User: The target is a ferritin-like domain-containing protein from Candidatus Epulonipiscium sp.

Target: MQEQNIKLFQEAINEQYEAIKYYGDMKKQTKDSNNIAVIDQIQKDKMKHMNVLQEIYAFYKGIHHQPILQTERTYKKRFIEEVEESLFHEGKNLKFYQSIYFGSTYAPIRDRLHDLLLDLNQHTNWLTYMYAKEINR

Starting nanobody, numbered sequentially: QVQLVESGGGLVQAGGSLRLSCAASGSVSSNNRMGWYRQAPGKQRELVAAIGPLGLITYADSVKGRFTISRDNAKNTVYLQMNSLKPGDTAVYYCNLNVFPFYRVTSYWGQGTQVTVSS

Folding the sequences together gives this model.
């Protein structure tokens, strides 16, 4: 990773740190135990992904990247609006990681990034189902 | 740097109608949440209606069937058609725009427009 991709990995780690916070907060906005379990699993997967990204970053840089949480005050919204926003966030996130994946030529790192992409796609499926359930309440 | 310009407020008799509009100026991404909130004296600002980044439309229960939100994406403009107005709809109505840089939200608000419904 001699490339310009060092900055992309720093951004990826920062965004996973933000995602962990985001889903932690989203989990508190519903009392549906099935929704909580799904959101909790997504949050755990984001923690796993952040660890993967930190290991790759440290492989090339010798140190971990210190992430920064940027928390902004938001207006009060209904849970279904939060589910819609999460789908939008995950769609952008998938495209971002796809660009990192295509920039990787070292097979062990590429394979780990591929597993991350599969998880992101599955998260979108779960959130889509959650949305369909919420719109019919 | 985004500015929101509201119009269409005013004084109206109960049972009447008003149409609010809000135009967003500046560089606005196409995927956003736009909508209307209102605040009556002594009350908290509450959602009236919004259109989300993937097209979800939400209404407050108190306005369902009476208010209709719509958006003209080419003009970055959101409209609120308010029919069958009641004195309880009296409030300052604020336009809201939320944009989503990844897992974050940046919110913009208009200055507000007064809607007064007389009996």
């Amino acid at each position: 990773m001699q490339e310009q991709n060092i900055k992309l990995f720093q951004e990826a780690i920062n965004e996973q740190y933000e995602a962990i916070k985001y889903y932690g907060d989203m989990k508190k906005q519903t009392k549906d135990s099935n929704n909580i379990a799904v959101i909790d699993q997504i949050q755990k997967d984001k923690m796993k992904h952040m660890n993967v990204l930190q290991e790759i970053y440290a492989f090339y840089k010798g140190i971990h990247h210190q992430p920064i949480l940027q928390t902004e005050r938001t207006y009060k919204k209904r849970f279904i609006e939060e589910v819609e926003e999460s789908l939008f966030h995950e769609g952008k996130n998938l495209k971002f990681y796809q660009s990192i994946y295509f920039g990787s030529t070292y097979a062990p790192i590429r394979d780990r990034l591929h597993d991350l992409l599969l998880d992101l796609n599955q998260h979108t499926n779960w959130l889509t189902y959650m949305y369909a359930k919420e719109i019919n309440r | 740097q985004v500015q929101l310009v509201e119009s269409g407020g005013g004084l109206v008799q109960a049972g009447g109608s008003l149409r609010l509009s809000c135009a967003a100026s500046g560089s606005v991404s196409s995927n956003n949440r736009m909508g209307w909130y209102r605040q009556a004296p002594g009350k908290q600002r509450e959602l009236v209606a919004a259109i989300g980044p993937l097209g979800l439309i939400t209404y407050a229960d108190s306005v369902k069937g009476r208010f209709t939100i719509s958006r003209d994406n080419a003009k970055n403009t959101v409209y609120l058609q308010m029919n069958s107005l009641k004195p309880g709809d009296t409030a300052v109505y604020y336009c809201n725009l939320n944009v989503f840089p990844f897992y974050r939200v940046t919110s913009y608000w208009g200055q507000g427009t007064q809607v007064t419904v007389s009996s």

Expert: All structures and binding effects here are computed estimates, untested by experiment.

User: What does F100Y+R104Y do to the nanobody?

Expert: Its F100 touches target E85, F88, H89 and K92, while its R104 meets target E18 and Q70 and salt-bridges E15. The mutant is strongly disfavored by the calculation, with no reliable binding pose. Losing a positive charge beside glutamates may be responsible, though neither replacement is isolated.

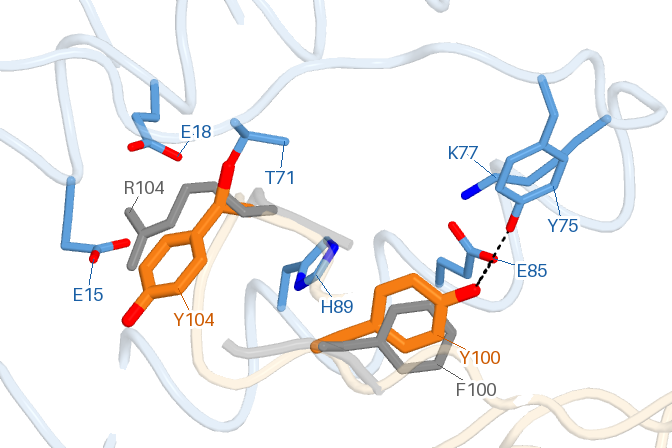
F100Y+R104Y near target E15, E18, E85 and H89, with old side chains gray, new ones orange and target residues blue. These views use one predicted model apiece and draw its polar contacts as dashes; the text counts only contacts that most of the models share.

User: What about N31D+N98E+F102G?

Expert: N31 rests against target F88, N98 against target Y75, and F102 against target E15 and F96. This mutant is expected to enhance affinity and becomes the best design so far. D31 keeps its contact, E98 hydrogen-bonds target T74 and salt-bridges K77 despite nearby E85, and G102's backbone bonds to target H89. The charge pair and a more flexible CDR3 may both help.

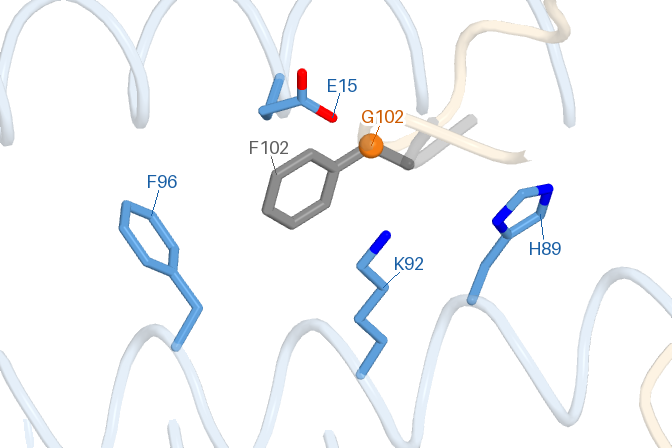
F102G beside target E15, H89, K92 and F96.

User: And adding P53Y+G55K+L56N?

Expert: In CDR2, P53 touches target E84 and F88, L56 contacts target I80, E81 and Y131, and the G55 and L56 backbones bond to E84. Predicted affinity falls sharply, and the nanobody cannot be placed confidently. Added bulk and lost hydrophobic contact could disrupt this turn.

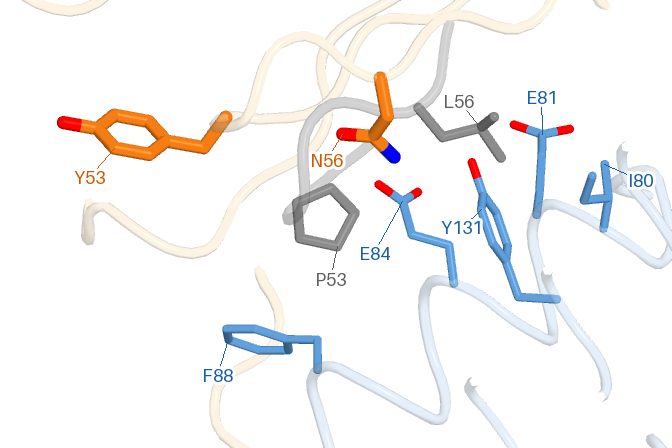
L56N and P53Y overlaid on the earlier pose, near target I80, E84, F88 and Y131.

User: How does L54F+Y103G fare?

Expert: L54 lies against target E84, L87 and F88. Y103 nestles among target E18, A19, Y22, Y23, H89 and N93, hydrogen-bonding K46 and E90. The calculation heavily disfavors the pair and yields no dependable pose. Glycine probably leaves the tyrosine's pocket empty, though the bulkier F54 may contribute.

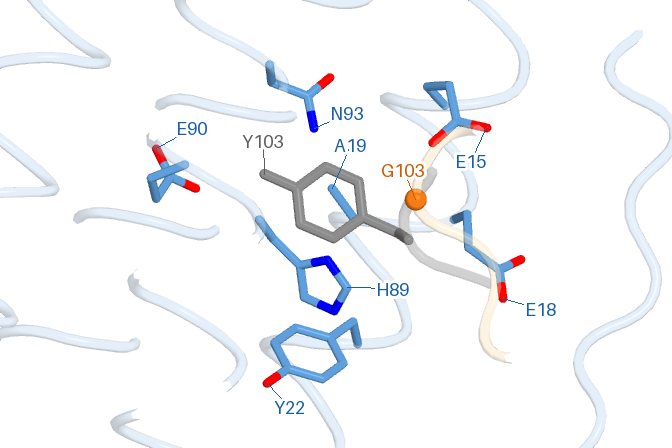
Y103G overlaid on the earlier pose, among target E18, Y22, H89 and E90.

User: What happens with D31L+P53R?

Expert: Both original residues touch target F88, and P53 also meets target E84. The mutant is expected to reduce affinity greatly, and its placement is uncertain. A long, flexible arginine may fit poorly where compact proline shapes the turn, even beside an acid.

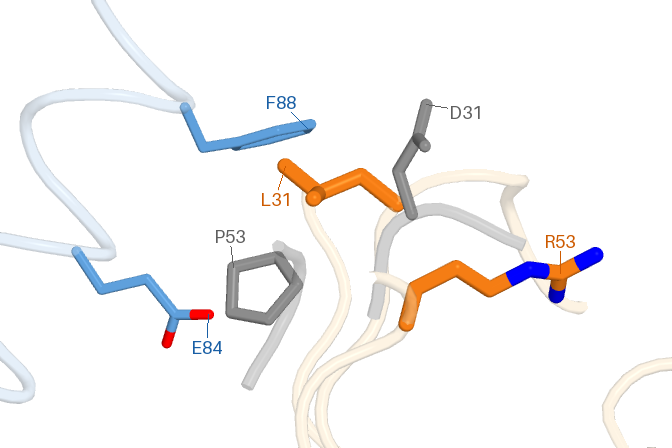
D31L+P53R overlaid on the earlier pose, with target E84 and F88.

User: And P53N+T58N?

Expert: P53 sits against target E84 and F88, and T58 against target E81. This pair is strongly disfavored, leaving no trustworthy contacts to inspect. Asparagine offers neither proline's rigid ring nor threonine's methyl group, so shape and packing could both suffer.

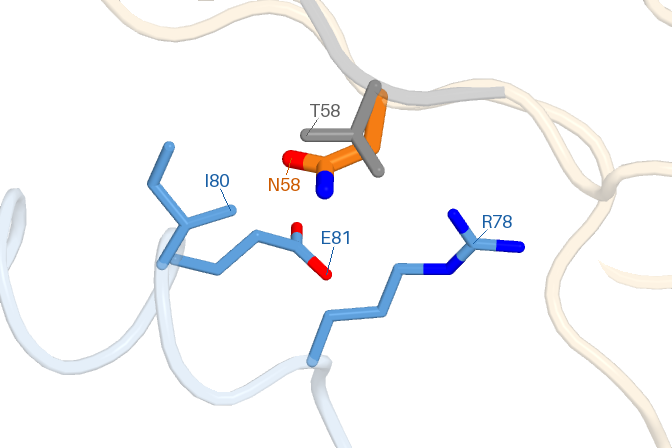
T58N overlaid on the earlier pose, near target R78, I80 and E81.

User: What does L54V+F100K+G102K do?

Expert: L54 and F100 both contact target F88 and its neighbors, while G102 bonds to target H89. A large reduction in affinity is predicted, without a settled pose. Although the target is acidic here, lysines and a shorter valine may cover its nonpolar patch poorly.

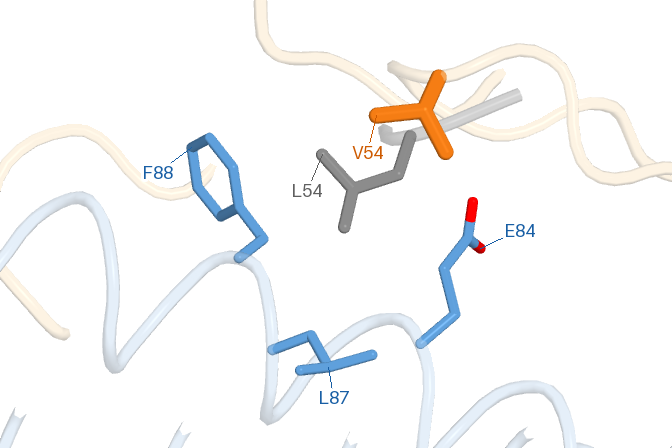
L54V overlaid on the earlier pose, beside target E84, L87 and F88.

User: How about D31G+G52N+Y59H?

Expert: D31 touches target F88, G52 grazes target E84, and Y59's backbone bonds to target R78. The calculation strongly disfavors this mutant and cannot position it reliably. Those modest contacts do not readily explain so large a loss.

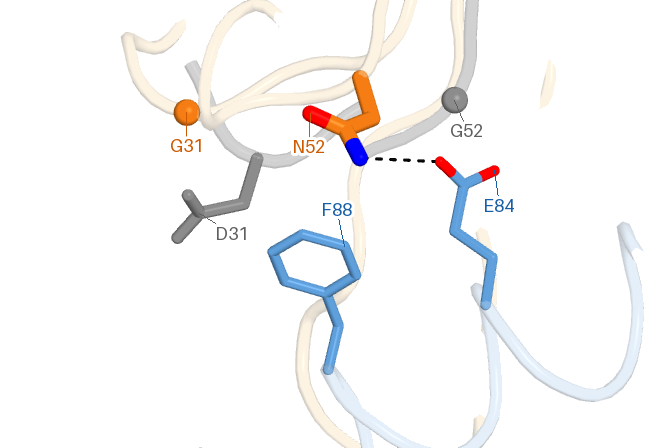
G52N and D31G with target E84 and F88.

User: What comes of F100Y+S107E?

Expert: F100 lies across target E85, F88 and H89, while S107 only brushes target T74. The pair is favored and becomes the best design so far. Y100 preserves the ring's contacts, and E107 settles against T74, perhaps through its longer reach. Tyrosine's acceptability here suggests that R104Y drives the first mutant's loss, although the backgrounds differ.

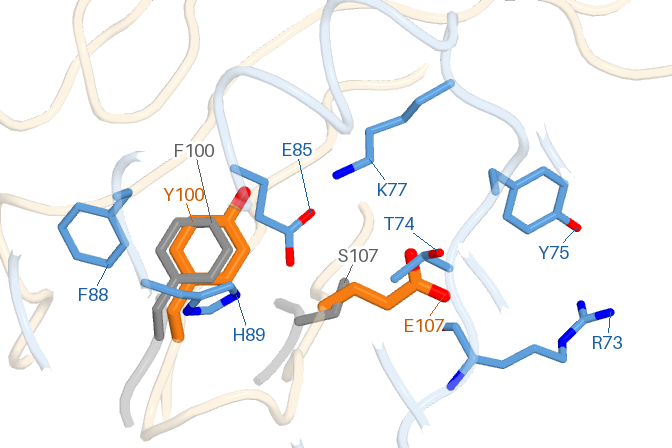
F100Y+S107E near target T74, Y75, F88 and H89.

User: And E98D+P101R on top of that?

Expert: E98 salt-bridges target K77 but lies near target E85, and P101 scarcely reaches target E15 and K92. These replacements are expected to enhance affinity, and both carry forward. D98 trades the salt bridge for packing and a hydrogen bond with target Y75, while R101 only skims target E11 and E15. Elsewhere, nanobody D31 gains a salt bridge to target K92. Less repulsion from E85 and a positive charge near acids may both contribute.

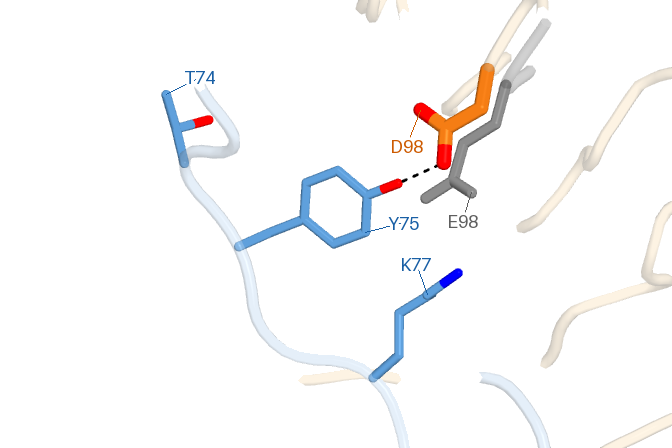
E98D beside target T74, Y75 and K77.

User: What is the effect of R33V+L54V?

Expert: R33 salt-bridges target E81, hydrogen-bonds Y75 and touches K77, while L54 covers target E84, L87 and F88. Expected affinity drops steeply, and no convincing pose emerges. Valine cannot replace arginine's polar bonds or match leucine's reach, and either loss could matter.

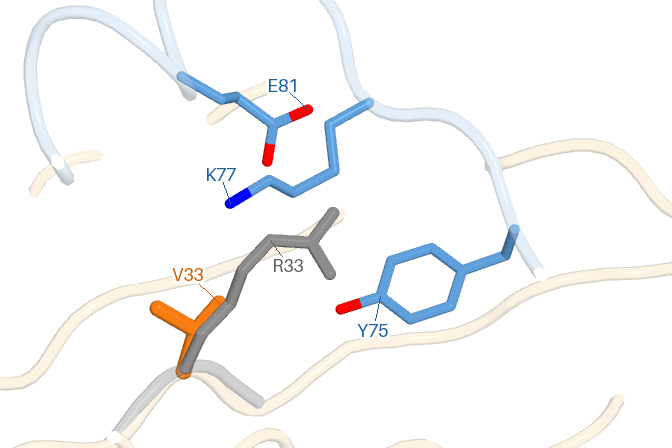
R33V overlaid on the earlier pose, near target Y75, K77 and E81.

User: What about R33N+L56T+G102S?

Expert: R33 pairs with target E81, L56 leans on target I80, E81, E84 and Y131, and G102 bonds to target H89. The mutant is disfavored by the calculation. N33 hardly reaches the target, while T56 hydrogen-bonds E84 and Y131, and S102 bonds to target E15. The new bonds apparently fail to repay the loss of arginine's salt bridge and some of leucine's packing.

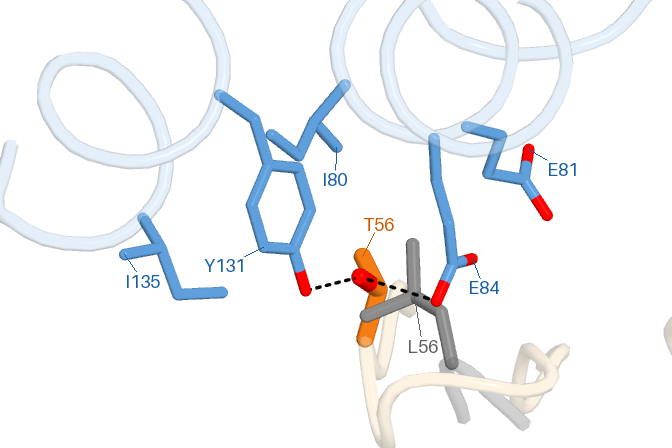
L56T among target I80, E81, E84 and Y131.

User: How does D31E+P53T+Y100M compare?

Expert: All three original residues touch target F88, with D31 also pairing with target K92 and Y100 reaching target E85 and H89. The combination is expected to reduce affinity. E31 keeps the salt bridge and T53 still meets F88, but M100 loses H89. An aromatic ring may span this surface better, though losing proline could also count.

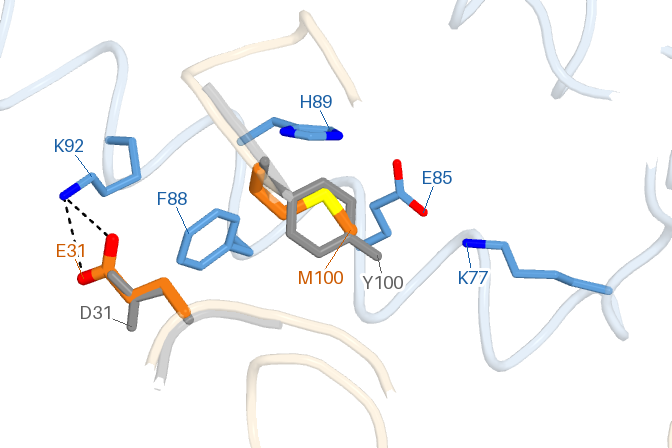
Y100M and D31E near target E85, F88, H89 and K92.

User: And G55E+R101T?

Expert: G55's backbone bonds to target E84, and R101 lightly contacts target E11 and E15. Predicted affinity is essentially unchanged, so the best design so far stands. E55 keeps the backbone bond, and T101 just brushes E15. Neither side chain seems crucial, hinting that E98D matters more than P101R in the earlier gain.

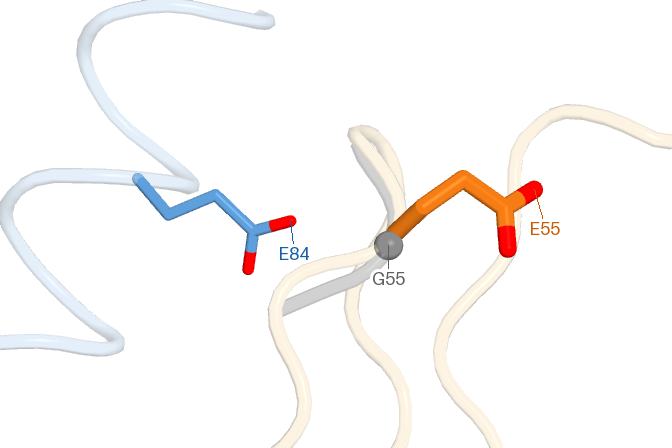
G55E beside target E84.

User: What does L54D+Y59R+G102L give?

Expert: L54 contacts target E84, L87 and F88, while the Y59 and G102 backbones bond to target R78 and H89, respectively. This mutant is heavily disfavored. D54 and R59 make no consistent contact, although L102 keeps its backbone bond and gains packing against target E15, K92, N93 and F96. Aspartate may be repelled by E84 and suit the nonpolar patch poorly, outweighing any CDR3 gain.

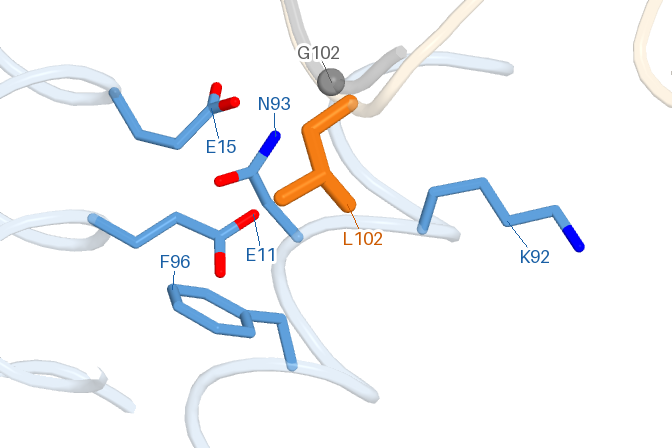
G102L among target E15, K92, N93 and F96.

User: Which design is best overall, and what does this target want?

Expert: The best carries N31D+N98D+F100Y+P101R+F102G+S107E. Its interface is confidently modeled, and it is expected to enhance affinity greatly over the start.

Final nanobody: QVQLVESGGGLVQAGGSLRLSCAASGSVSSDNRMGWYRQAPGKQRELVAAIGPLGLITYADSVKGRFTISRDNAKNTVYLQMNSLKPGDTAVYYCNLDVYRGYRVTEYWGQGTQVTVSS

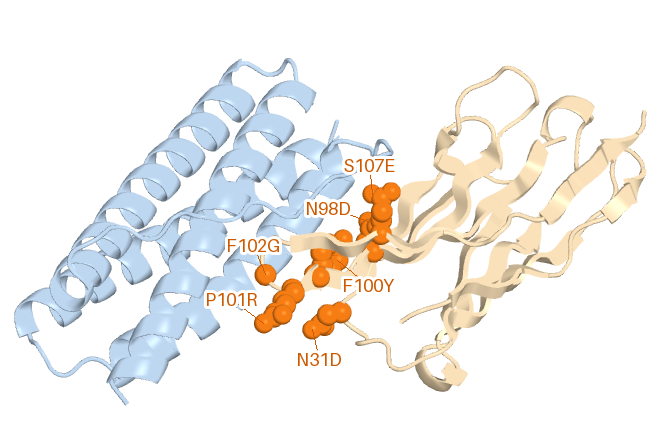
The final complex, with the target pale blue, the nanobody pale orange and side chains that differ from the start as orange spheres.

The predictions favor nonpolar contacts bordered by matched charges. In CDR2, that means P53, L54 and L56 against target I80, L87, F88 and Y131, with backbone bonds to target E84. In CDR3, it means an aromatic ring at 100 over target F88 and H89, and Y103 in the pocket by target Y22 and Y23.

Around these, the favored design has R33 and R104 facing target glutamates, D31 pairing with target K92, and a short D98 and longer E107 engaging the target loop at T74 and Y75. Glycine suits nanobody position 102, while 55 and 101 appear more tolerant.

The calculations disfavor mutants that replace the CDR2 proline or leucines, remove the rings at 100 or 103, or give up R33 or R104. Because every mutant combines replacements, these individual preferences remain inferences.